The target is the chromosome partitioning protein ParB from Vibrio.

Target sequence: MAKQQYGEINDGVRSVWDIERIWTLAEALPTEEIAIDDICGPDEVTWFSLDGPLPTCRNIAKHCERIINADLSYPVILTEDFRVFDGMHRIAKCIMEGRTTIQAKRFPTNPEPDQVQEIDSK

Starting antibody Fv, with its heavy chain (HC) and light chain (LC) each numbered sequentially: VH: QVQLVQSGAEVKKPGSSVKVSCKTSGGTFSTLPTNWVRQAPGQGPEWMGRVYPKTGTTNYAQKFQGRITITADKSTSTAYMELSSLTSEDTAIYYCARHGVIKGIKRISYWGQGTLVTVSS VL: QSVLTQPPSASGTPGQRVTISCSGSSSNIGIFYVNWYQHLPGTAPKLLMSSLRIRASGVPARFSGSKSGTSASLAISGLRSEDEADYYCASWDLSLGAWVFGGGTKLTVL

Computed backbone of the complex, before any changes:
Amino acid sequence: MAKQQYGEINDGVRSVWDIERIWTLAEALPTEEIAIDDICGPDEVTWFSLDGPLPTCRNIAKHCERIINADLSYPVILTEDFRVFDGMHRIAKCIMEGRTTIQAKRFPTNPEPDQVQEIDSK
Amino acid sequence: QVQLVQSGAEVKKPGSSVKVSCKTSGGTFSTLPTNWVRQAPGQGPEWMGRVYPKTGTTNYAQKFQGRITITADKSTSTAYMELSSLTSEDTAIYYCARHGVIKGIKRISYWGQGTLVTVSS
Amino acid sequence: QSVLTQPPSASGTPGQRVTISCSGSSSNIGIFYVNWYQHLPGTAPKLLMSSLRIRASGVPARFSGSKSGTSASLAISGLRSEDEADYYCASWDLSLGAWVFGGGTKLTVL
């Protein structure tokens, strides 16, 4: 199936990481408790977009199911600036349960992306 | 322009501590790390550690664990590095350095002018 | 001594192309970007570029970088006397949890 990826757009450049590779590299990182308020991303629009999935009732229900089924025994993986490489549904589950911290592995410096793309502004 | 201004040169006795300051003007202080790198005479640069000002998170090189404390004061846009139990081997120029962002990639881009610390035996 | 290995010196004549190598490992250059710094006596180090051929602002196009496996290279074409400086490579190292530097290369322009 399609490869799970994380992307960031900065200065007209899209950097893309394969999440399978990120998990492999993250084996070398310690697991630590990180305050959810220090994590970037939960207050931003990430699951939906004008060009992609819209927040329809059905799409919201699919995300709710993934949150309910999230397994908190797996740490989330964070970028160097505390953004979420993987684990947003686990963070959402912690928020819903009133937890203030989450188990995380954080890259002190991000690995080189798997892909780098310049974006036309048109 | 991002500019980093460090505190002045210091002469210290063995066994004492030194605290060097690094004030950032221009650019974003709280969301990018401030690094500390030293260079002793005749040697290449040596990374000591860094602080991420937003969270206070630090990373220290193993060589300095137990002797180094790096902090940030967001209200003054100033980072500090304190090194204790000084020996003559700690005589070096100490630099603070900030990450810049170039095409979305964060890397050490801006350096302070350096602070000479001399540890007299 | 240094985690990254550079030749201690390099030289060329004006107009030549010179390359400076930087040898690392799968825990640093194999995973992370390589930065190149120019260090002129009496000044702070200056970022030149990364292994993705992204130059810092104001750096001439005659400076280029590349990376293959666990090694990186800085190339300077059309060598000029003003290029005489010390050059350092740097990368993050996952195992050490630290930035690591090369020992430096002193470039002489003959």
């Amino acid at each position: 199936m399609a490869k799970q990826q994380y992307g960031e757009i900065n200065d007209g450049v899209r950097s893309v990481w394969d999440i399978e590779r990120i998990w492999t590299l993250a084996e070398a990182l310690p697991t630590e408790e990180i305050a959810i308020d220090d994590i970037c991303g939960p207050d931003e629009v990430t699951w939906f977009s004008l060009d992609g999935p819209l927040p329809t009732c059905r799409n919201i229900a699919k995300h709710c199911e993934r949150i309910i089924n999230a397994d908190l025994s797996y740490p989330v993986i964070l970028t160097e600036d505390f953004r979420v490489f993987d684990g947003m549904h686990r963070i959402a589950k912690c928020i819903m349960e009133g937890r203030t911290t989450i188990q995380a592995k954080r890259f002190p410096t991000n690995p080189e992306p798997d892909q780098v793309q310049e974006i036309d502004s048109k | 322009q991002v500019q980093l201004v460090q505190s002045g040169a210091e002469v210290k006795k063995p066994g004492s501590s030194v605290k060097v300051s690094c004030k950032t003007s221009g650019g974003t202080f709280s969301t990018l790390p401030t690094n500390w790198v030293r260079q002793a005479p005749g040697q290449g640069p040596e990374w000591m550690g860094r602080v991420y000002p937003k969270t206070g998170t630090t990373n220290y090189a193993q060589k300095f664990q137990g002797r180094i404390t790096i902090t940030a004061d967001k209200s003054t846009s100033t980072a500090y590095m304190e090194l204790s139990s000084l020996t003559s081997e700690d005589t070096a120029i100490y630099y603070c350095a900030r990450h810049g962002v170039i095409k979305g990639i964060k890397r050490i881009s801006y350096w302070g002018q350096g602070t000479l610390v001399t540890v007299s035996s | 001594q240094s985690v990254l290995t550079q030749p201690p010196s390099a030289s060329g004549t004006p107009g030549q192309r010179v390359t400076i190598s930087c040898s690392g490992s799968s825990s640093n250059i194999g995973i992370f970007y390589v930065n190149w710094y120019q260090h002129l006596p009496g000044t702070a180090p200056k970022l030149l570029m990364s292994s993705l051929r992204i130059r810092a602002s104001g750096v001439p196009a005659r400076f280029s970088g590349s990376k293959s496996g666990t090694s990186a290279s800085l190339a300077i074409s059309g060598l000029r006397s003003e290029d005489e400086a010390d050059y350092y490579c740097a990368s993050w190292d996952l195992s050490l949890g630290a930035w690591v530097f090369g020992g430096g290369t002193k470039l002489t322009v003959l």

Nothing here was measured: the structures and binding effects are all computational predictions.

The first mutant changed HC Tyr52 to Phe in CDR-H2, where the tyrosine lay against the target's Phe82 and Arg106 (residues without HC or LC are the target's). Applied to the starting design, this was predicted to favor binding, and it became the running best. Phe kept those partners and added Glu80. The pose shifted, bringing HC Lys54 to Cys40, HC Thr57 to Phe82 and HC Val101 to Asn10, while HC Arg50 left Pro108 and Thr109 and HC Lys103 left Val13. A ring without a hydroxyl may sit more easily beside Phe82.

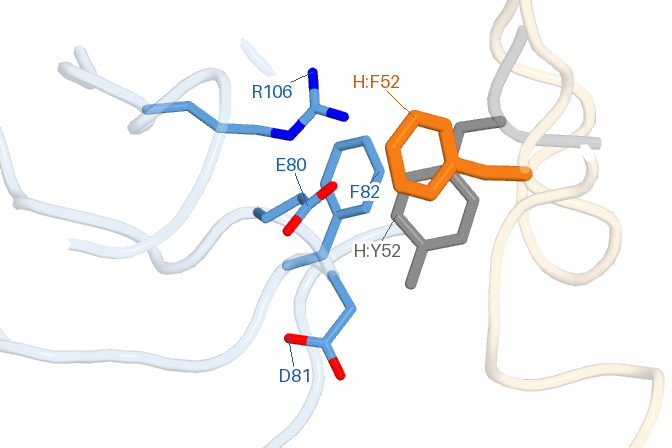
HC Tyr52 to Phe near Glu80, Phe82 and Arg106, with the old side chain gray, the new one orange and target residues blue. Dashes in these pictures mark polar contacts in a single prediction; the description keeps to bonds found in a majority of the models.

HC Lys106 to Ser altered a CDR-H3 residue that formed salt bridges with Glu8 and Asp81. With this substitution, the target was expected to be held far more weakly. No reliable pose emerged, probably because a short, neutral serine could neither reach nor complement those acids.

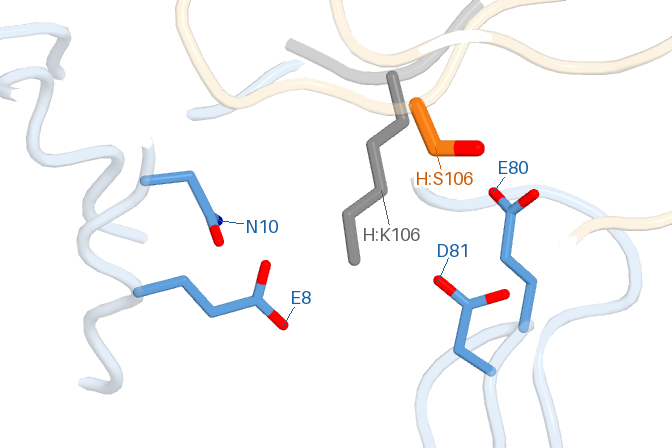
HC Lys106 to Ser near Glu8 and Asp81.

LC Ser51 to Asp came with LC Leu94 to Gln. The serine, in CDR-L2, grazed Glu112, and the leucine, in CDR-L3, rested on Ala28. The predicted interface was much worse than that of the running best, and its arrangement was uncertain. Asp might repel Glu112 and Gln might suit a nonpolar patch poorly, but their effects could not be separated.

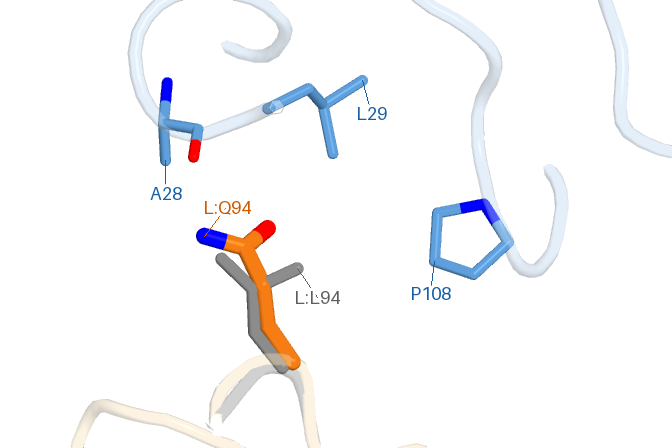
LC Leu94 to Gln, overlaid on the earlier pose, near Ala28, Leu29 and Pro108.

LC Trp92 to Met replaced a CDR-L3 ring packed against Pro108 and Thr109. Introduced into the binder, it severely compromised the predicted affinity. Met kept both partners, but the pose moved: the contacts with Glu80, Cys40 and Asn10 gained earlier were lost, while HC Arg50 met Pro108 and LC Ile31 met Leu25 and Pro111. A flexible chain may support the proline less well than a flat ring.

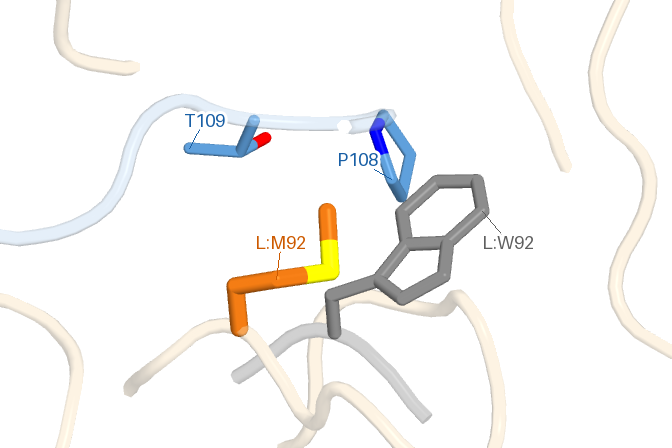
LC Trp92 to Met beside Pro108 and Thr109.

HC Thr55 to Leu was paired with LC Arg53 to Tyr. The threonine touched Asp38 and Phe82, and the arginine made a salt bridge with Glu112. With both made, modelled binding was comparable, and the running best stayed. Leu kept only Asp38, and Tyr packed against Glu112 in place of the charge pair. Either both changes mattered little or they offset each other.

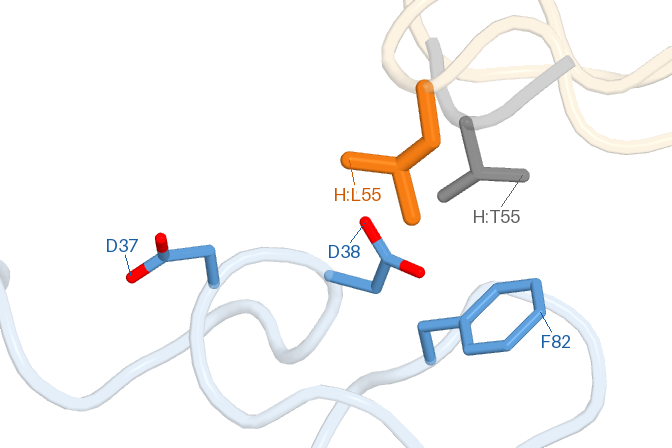
HC Thr55 to Leu near Asp38 and Phe82.

HC Gly104 to Ser added a side chain where the CDR-H3 backbone hydrogen-bonded to Asn10 and Ser15. For predicted binding, this was highly detrimental. The model found no convincing complex, suggesting that the loop needed glycine's small size or unusual backbone freedom.

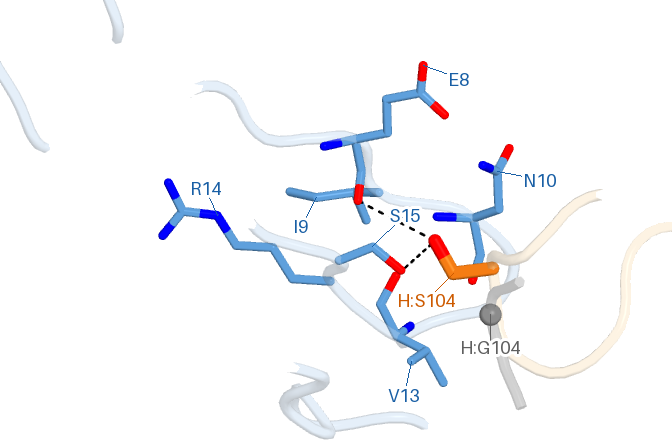
HC Gly104 to Ser near Asn10, Val13 and Ser15.

HC Gly104 to Arg put a long, positive side chain at that same hydrogen-bonding position. Applied to the running best, it strongly disfavored binding in the model. The pose was again unreliable. That such different side chains fared alike pointed to the loss of glycine itself.

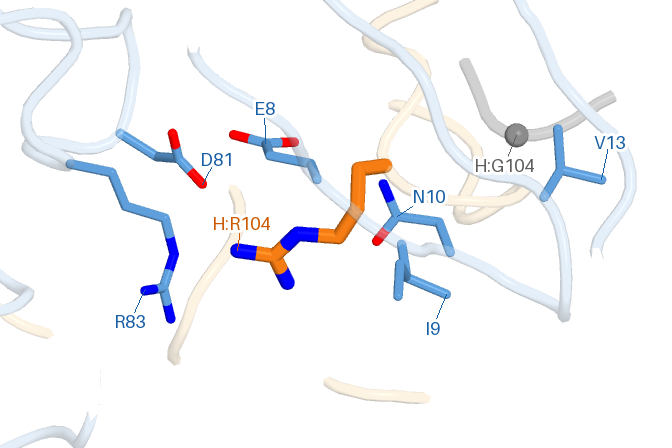
HC Gly104 to Arg, overlaid on the earlier pose, near Glu8, Asn10 and Asp81.

LC Ser51 to Val revisited the residue that only brushed Glu112. With valine in place, the computed hold on the target was far weaker. Val brushed Glu112 just as lightly, and HC Thr57 lost touch with Phe82. These small contact changes did not explain so large a drop.

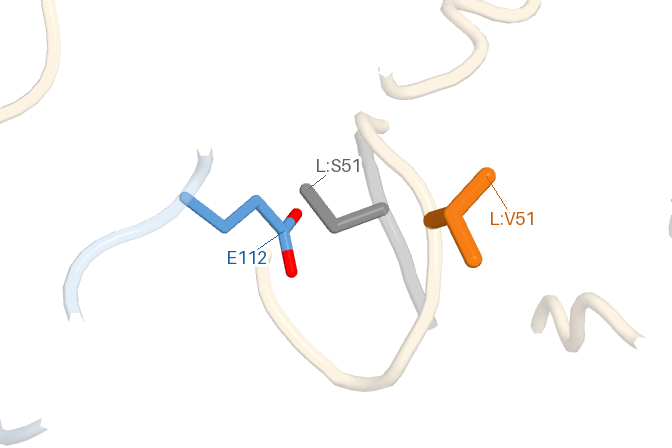
LC Ser51 to Val near Glu112.

LC Phe32 to Leu and LC Tyr33 to Leu swapped neighboring rings in CDR-L1. The phenylalanine lay on Pro108 and Thr109, and the tyrosine both packed against and hydrogen-bonded to Thr109. The interface was predicted to be much poorer than that of the running best, with no dependable pose. Leucine offers neither a flat face nor a hydroxyl, and either loss could have mattered.

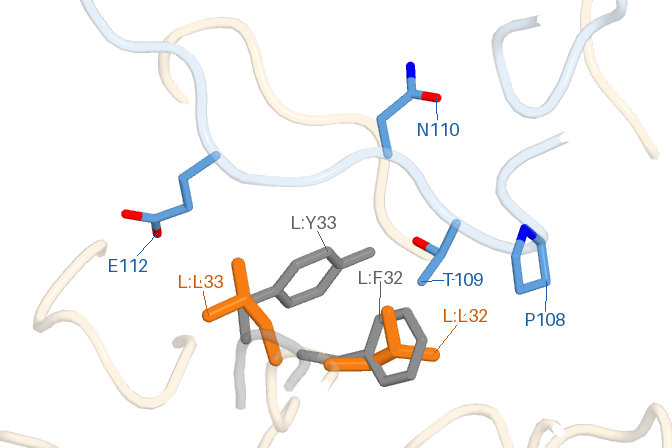
LC Phe32 to Leu and LC Tyr33 to Leu near Pro108, Thr109 and Glu112.

LC Phe32 to Tyr added only a hydroxyl to the ring on Pro108 and Thr109. Introduced alone, it sharply reduced the expected affinity. The binder could not be placed with confidence, perhaps because the site had no room or partner for a polar tip.

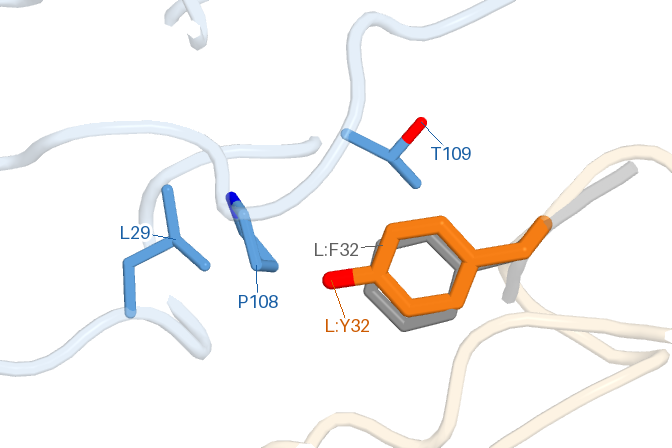
LC Phe32 to Tyr, overlaid on the earlier pose, near Leu29, Pro108 and Thr109.

HC Thr31 to Ile, at a CDR-H1 position with a glancing contact to Asp81, accompanied LC Phe32 to Met at the Pro108 and Thr109 site. With both made, binding was predicted to be far poorer. The pose was unresolved. Losing the ring was a plausible cause, though the isoleucine could also have contributed.

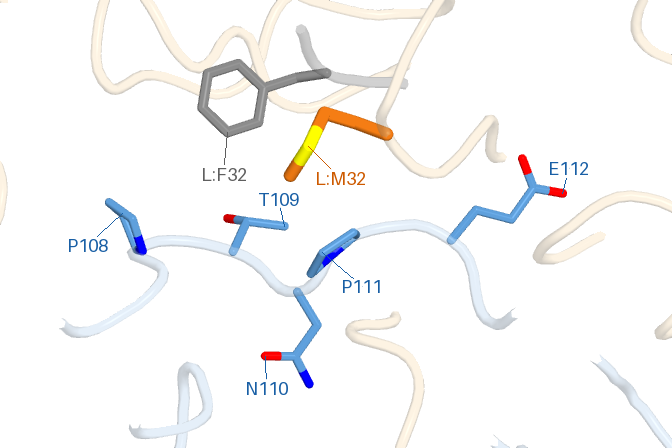
LC Phe32 to Met near Pro108, Thr109 and Pro111.

HC Thr55 to Val was combined with LC Trp99 to Val. The threonine touched Asp38 and Phe82, and the tryptophan, in CDR-L3, leaned on Thr109. For computed binding, the pair was beneficial and became the running best. HC Val55 kept both partners, whereas LC Val99 had no lasting target contact. In the shifted pose, HC Arg50 moved away from the like-charged Arg106 and hydrogen-bonded to Thr109, HC Asn59 reached Pro108, and HC Lys103 formed a backbone hydrogen bond with Asp11. Contacts from HC Phe52 to Glu80 and HC Lys54 to Cys40 fell away.

Valine has threonine's shape without the hydroxyl, which may suit Phe82 where the longer leucine lost contact. Removing the bulky tryptophan may also have let the binder resettle, so neither substitution could take sole credit.

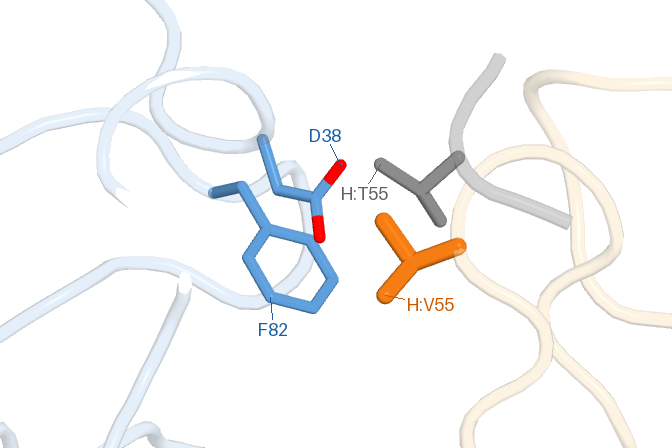
HC Thr55 to Val beside Asp38 and Phe82.

HC Phe52 to Ile and LC Phe32 to Asn replaced one ring resting on Phe82 and another now covering Thr109, Asn110 and Pro111. Applied to the running best, they were predicted to disfavor binding. Both new residues only skimmed the target. LC Leu94 gained Leu29, but the bond to Asp11 and the contact from LC Ile31 to Pro111 disappeared. The smaller side chains probably left both surfaces underfilled.

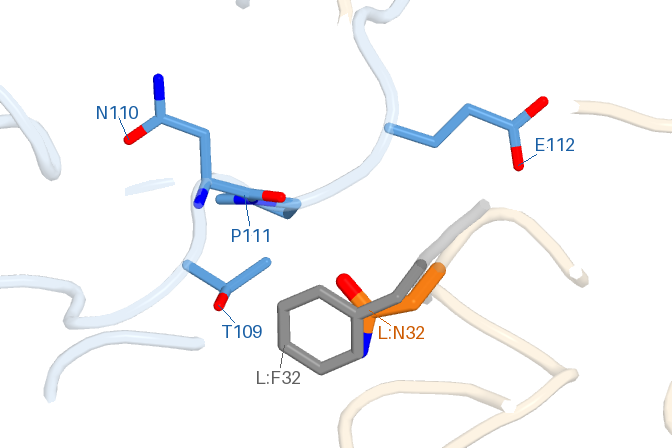
LC Phe32 to Asn near Thr109, Asn110 and Pro111.

LC Phe32 to His, at the ring spanning Thr109 to Pro111, came with LC Ser51 to Arg, where the serine had no consistent target contact. With both adopted, the target was expected to be held much more weakly. His retained only Thr109, and Arg found no stable partner. HC Phe52 lost Phe82, HC Asn59 lost Pro108, and the Asp11 bond broke. A smaller, polar ring may cover this loop poorly, but LC Ser51 had also proved sensitive on its own.

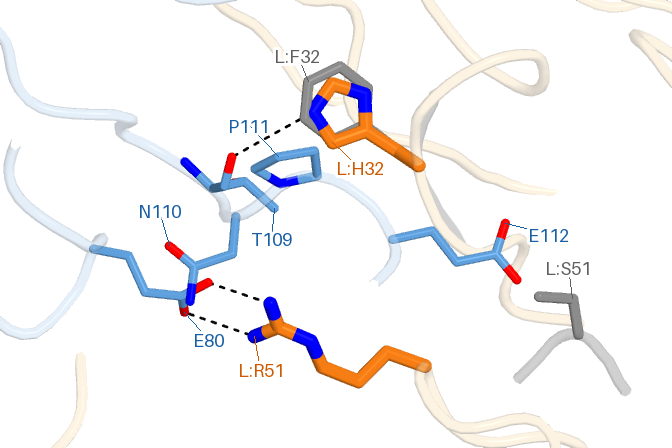
LC Phe32 to His and LC Ser51 to Arg, with Thr109, Pro111 and Glu112.

HC Gly104 to Gln was joined by HC Lys106 to Arg. The glycine now just reached Asn10, while the lysine lay against Glu80 and Asp81 and formed a salt bridge with the latter. The modelled interface was far worse than that of the running best, and no trustworthy pose was found. Since Arg preserved the charge, the earlier results made losing glycine the likelier cause, though this was not isolated.

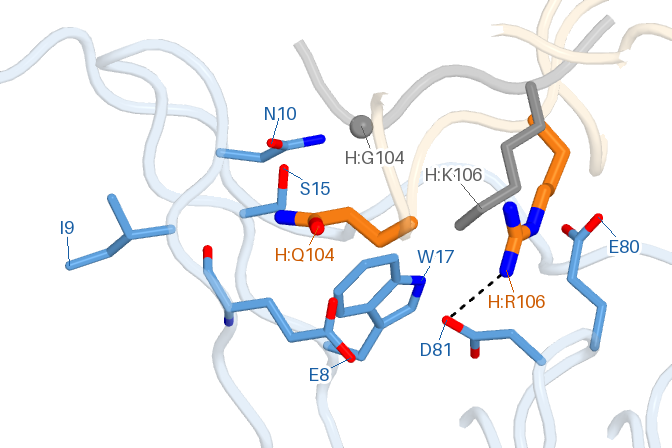
HC Gly104 to Gln and HC Lys106 to Arg near Asn10, Glu80 and Asp81.

HC Lys54 to Arg was made with LC Trp92 to Phe. The lysine, in CDR-H2, grazed Cys40, and the tryptophan packed against Pro108 and Thr109. Introduced together, they improved the predicted affinity and were carried forward. Arg hydrogen-bonded to the backbone of Asp38, and Phe kept both of the tryptophan's partners. Unlike methionine, Phe preserved a flat face for the proline, although the gain could have come from either substitution.

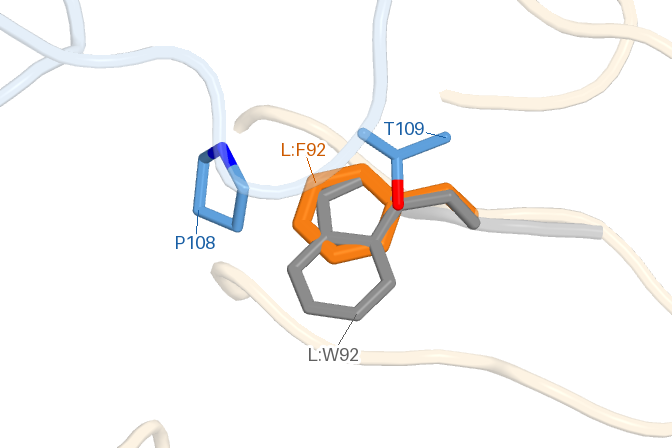
LC Trp92 to Phe beside Pro108 and Thr109.

That mutant was the overall best, with a confidently modelled interface and far better predicted binding than the start. It carried HC Tyr52 to Phe, HC Lys54 to Arg, HC Thr55 to Val, LC Trp92 to Phe and LC Trp99 to Val.

Final sequence: VH: QVQLVQSGAEVKKPGSSVKVSCKTSGGTFSTLPTNWVRQAPGQGPEWMGRVFPRVGTTNYAQKFQGRITITADKSTSTAYMELSSLTSEDTAIYYCARHGVIKGIKRISYWGQGTLVTVSS VL: QSVLTQPPSASGTPGQRVTISCSGSSSNIGIFYVNWYQHLPGTAPKLLMSSLRIRASGVPARFSGSKSGTSASLAISGLRSEDEADYYCASFDLSLGAVVFGGGTKLTVL

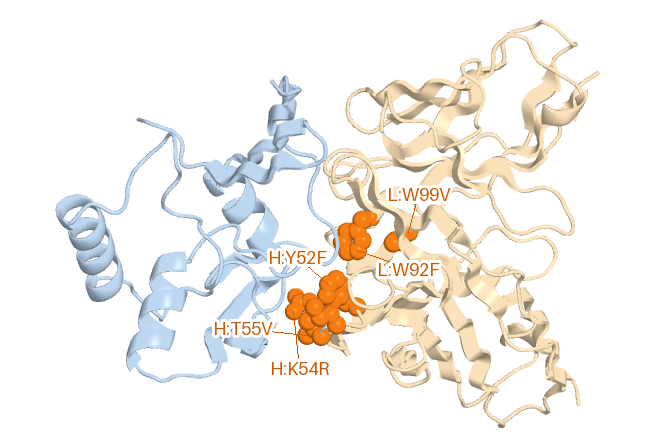
The final complex, with the target pale blue, the binder pale orange and side chains that differ from the start as orange spheres.

The predictions favored aromatic cover for the target's loop from Pro108 to Pro113: Phe at LC 32, a ring at LC 92 and the retained LC Tyr33. Around Phe82 and Asp38, they favored nonpolar HC Phe52 and Val55, with HC Arg54 donating a hydrogen bond. The target's acids were met by positive side chains, with HC Lys106 at Asp81 and, though never varied, HC Lys103 at Glu118 and LC Lys67 at Glu112. LC Ile31 and Leu94 covered the nonpolar patch around Leu25.

The changes to avoid, by these predictions, were adding a side chain at HC Gly104, trading HC Lys106 for a short neutral residue, putting Met at LC 92, and replacing LC Phe32 even with Tyr. LC Ser51 also seemed best left alone, however little it touched the target.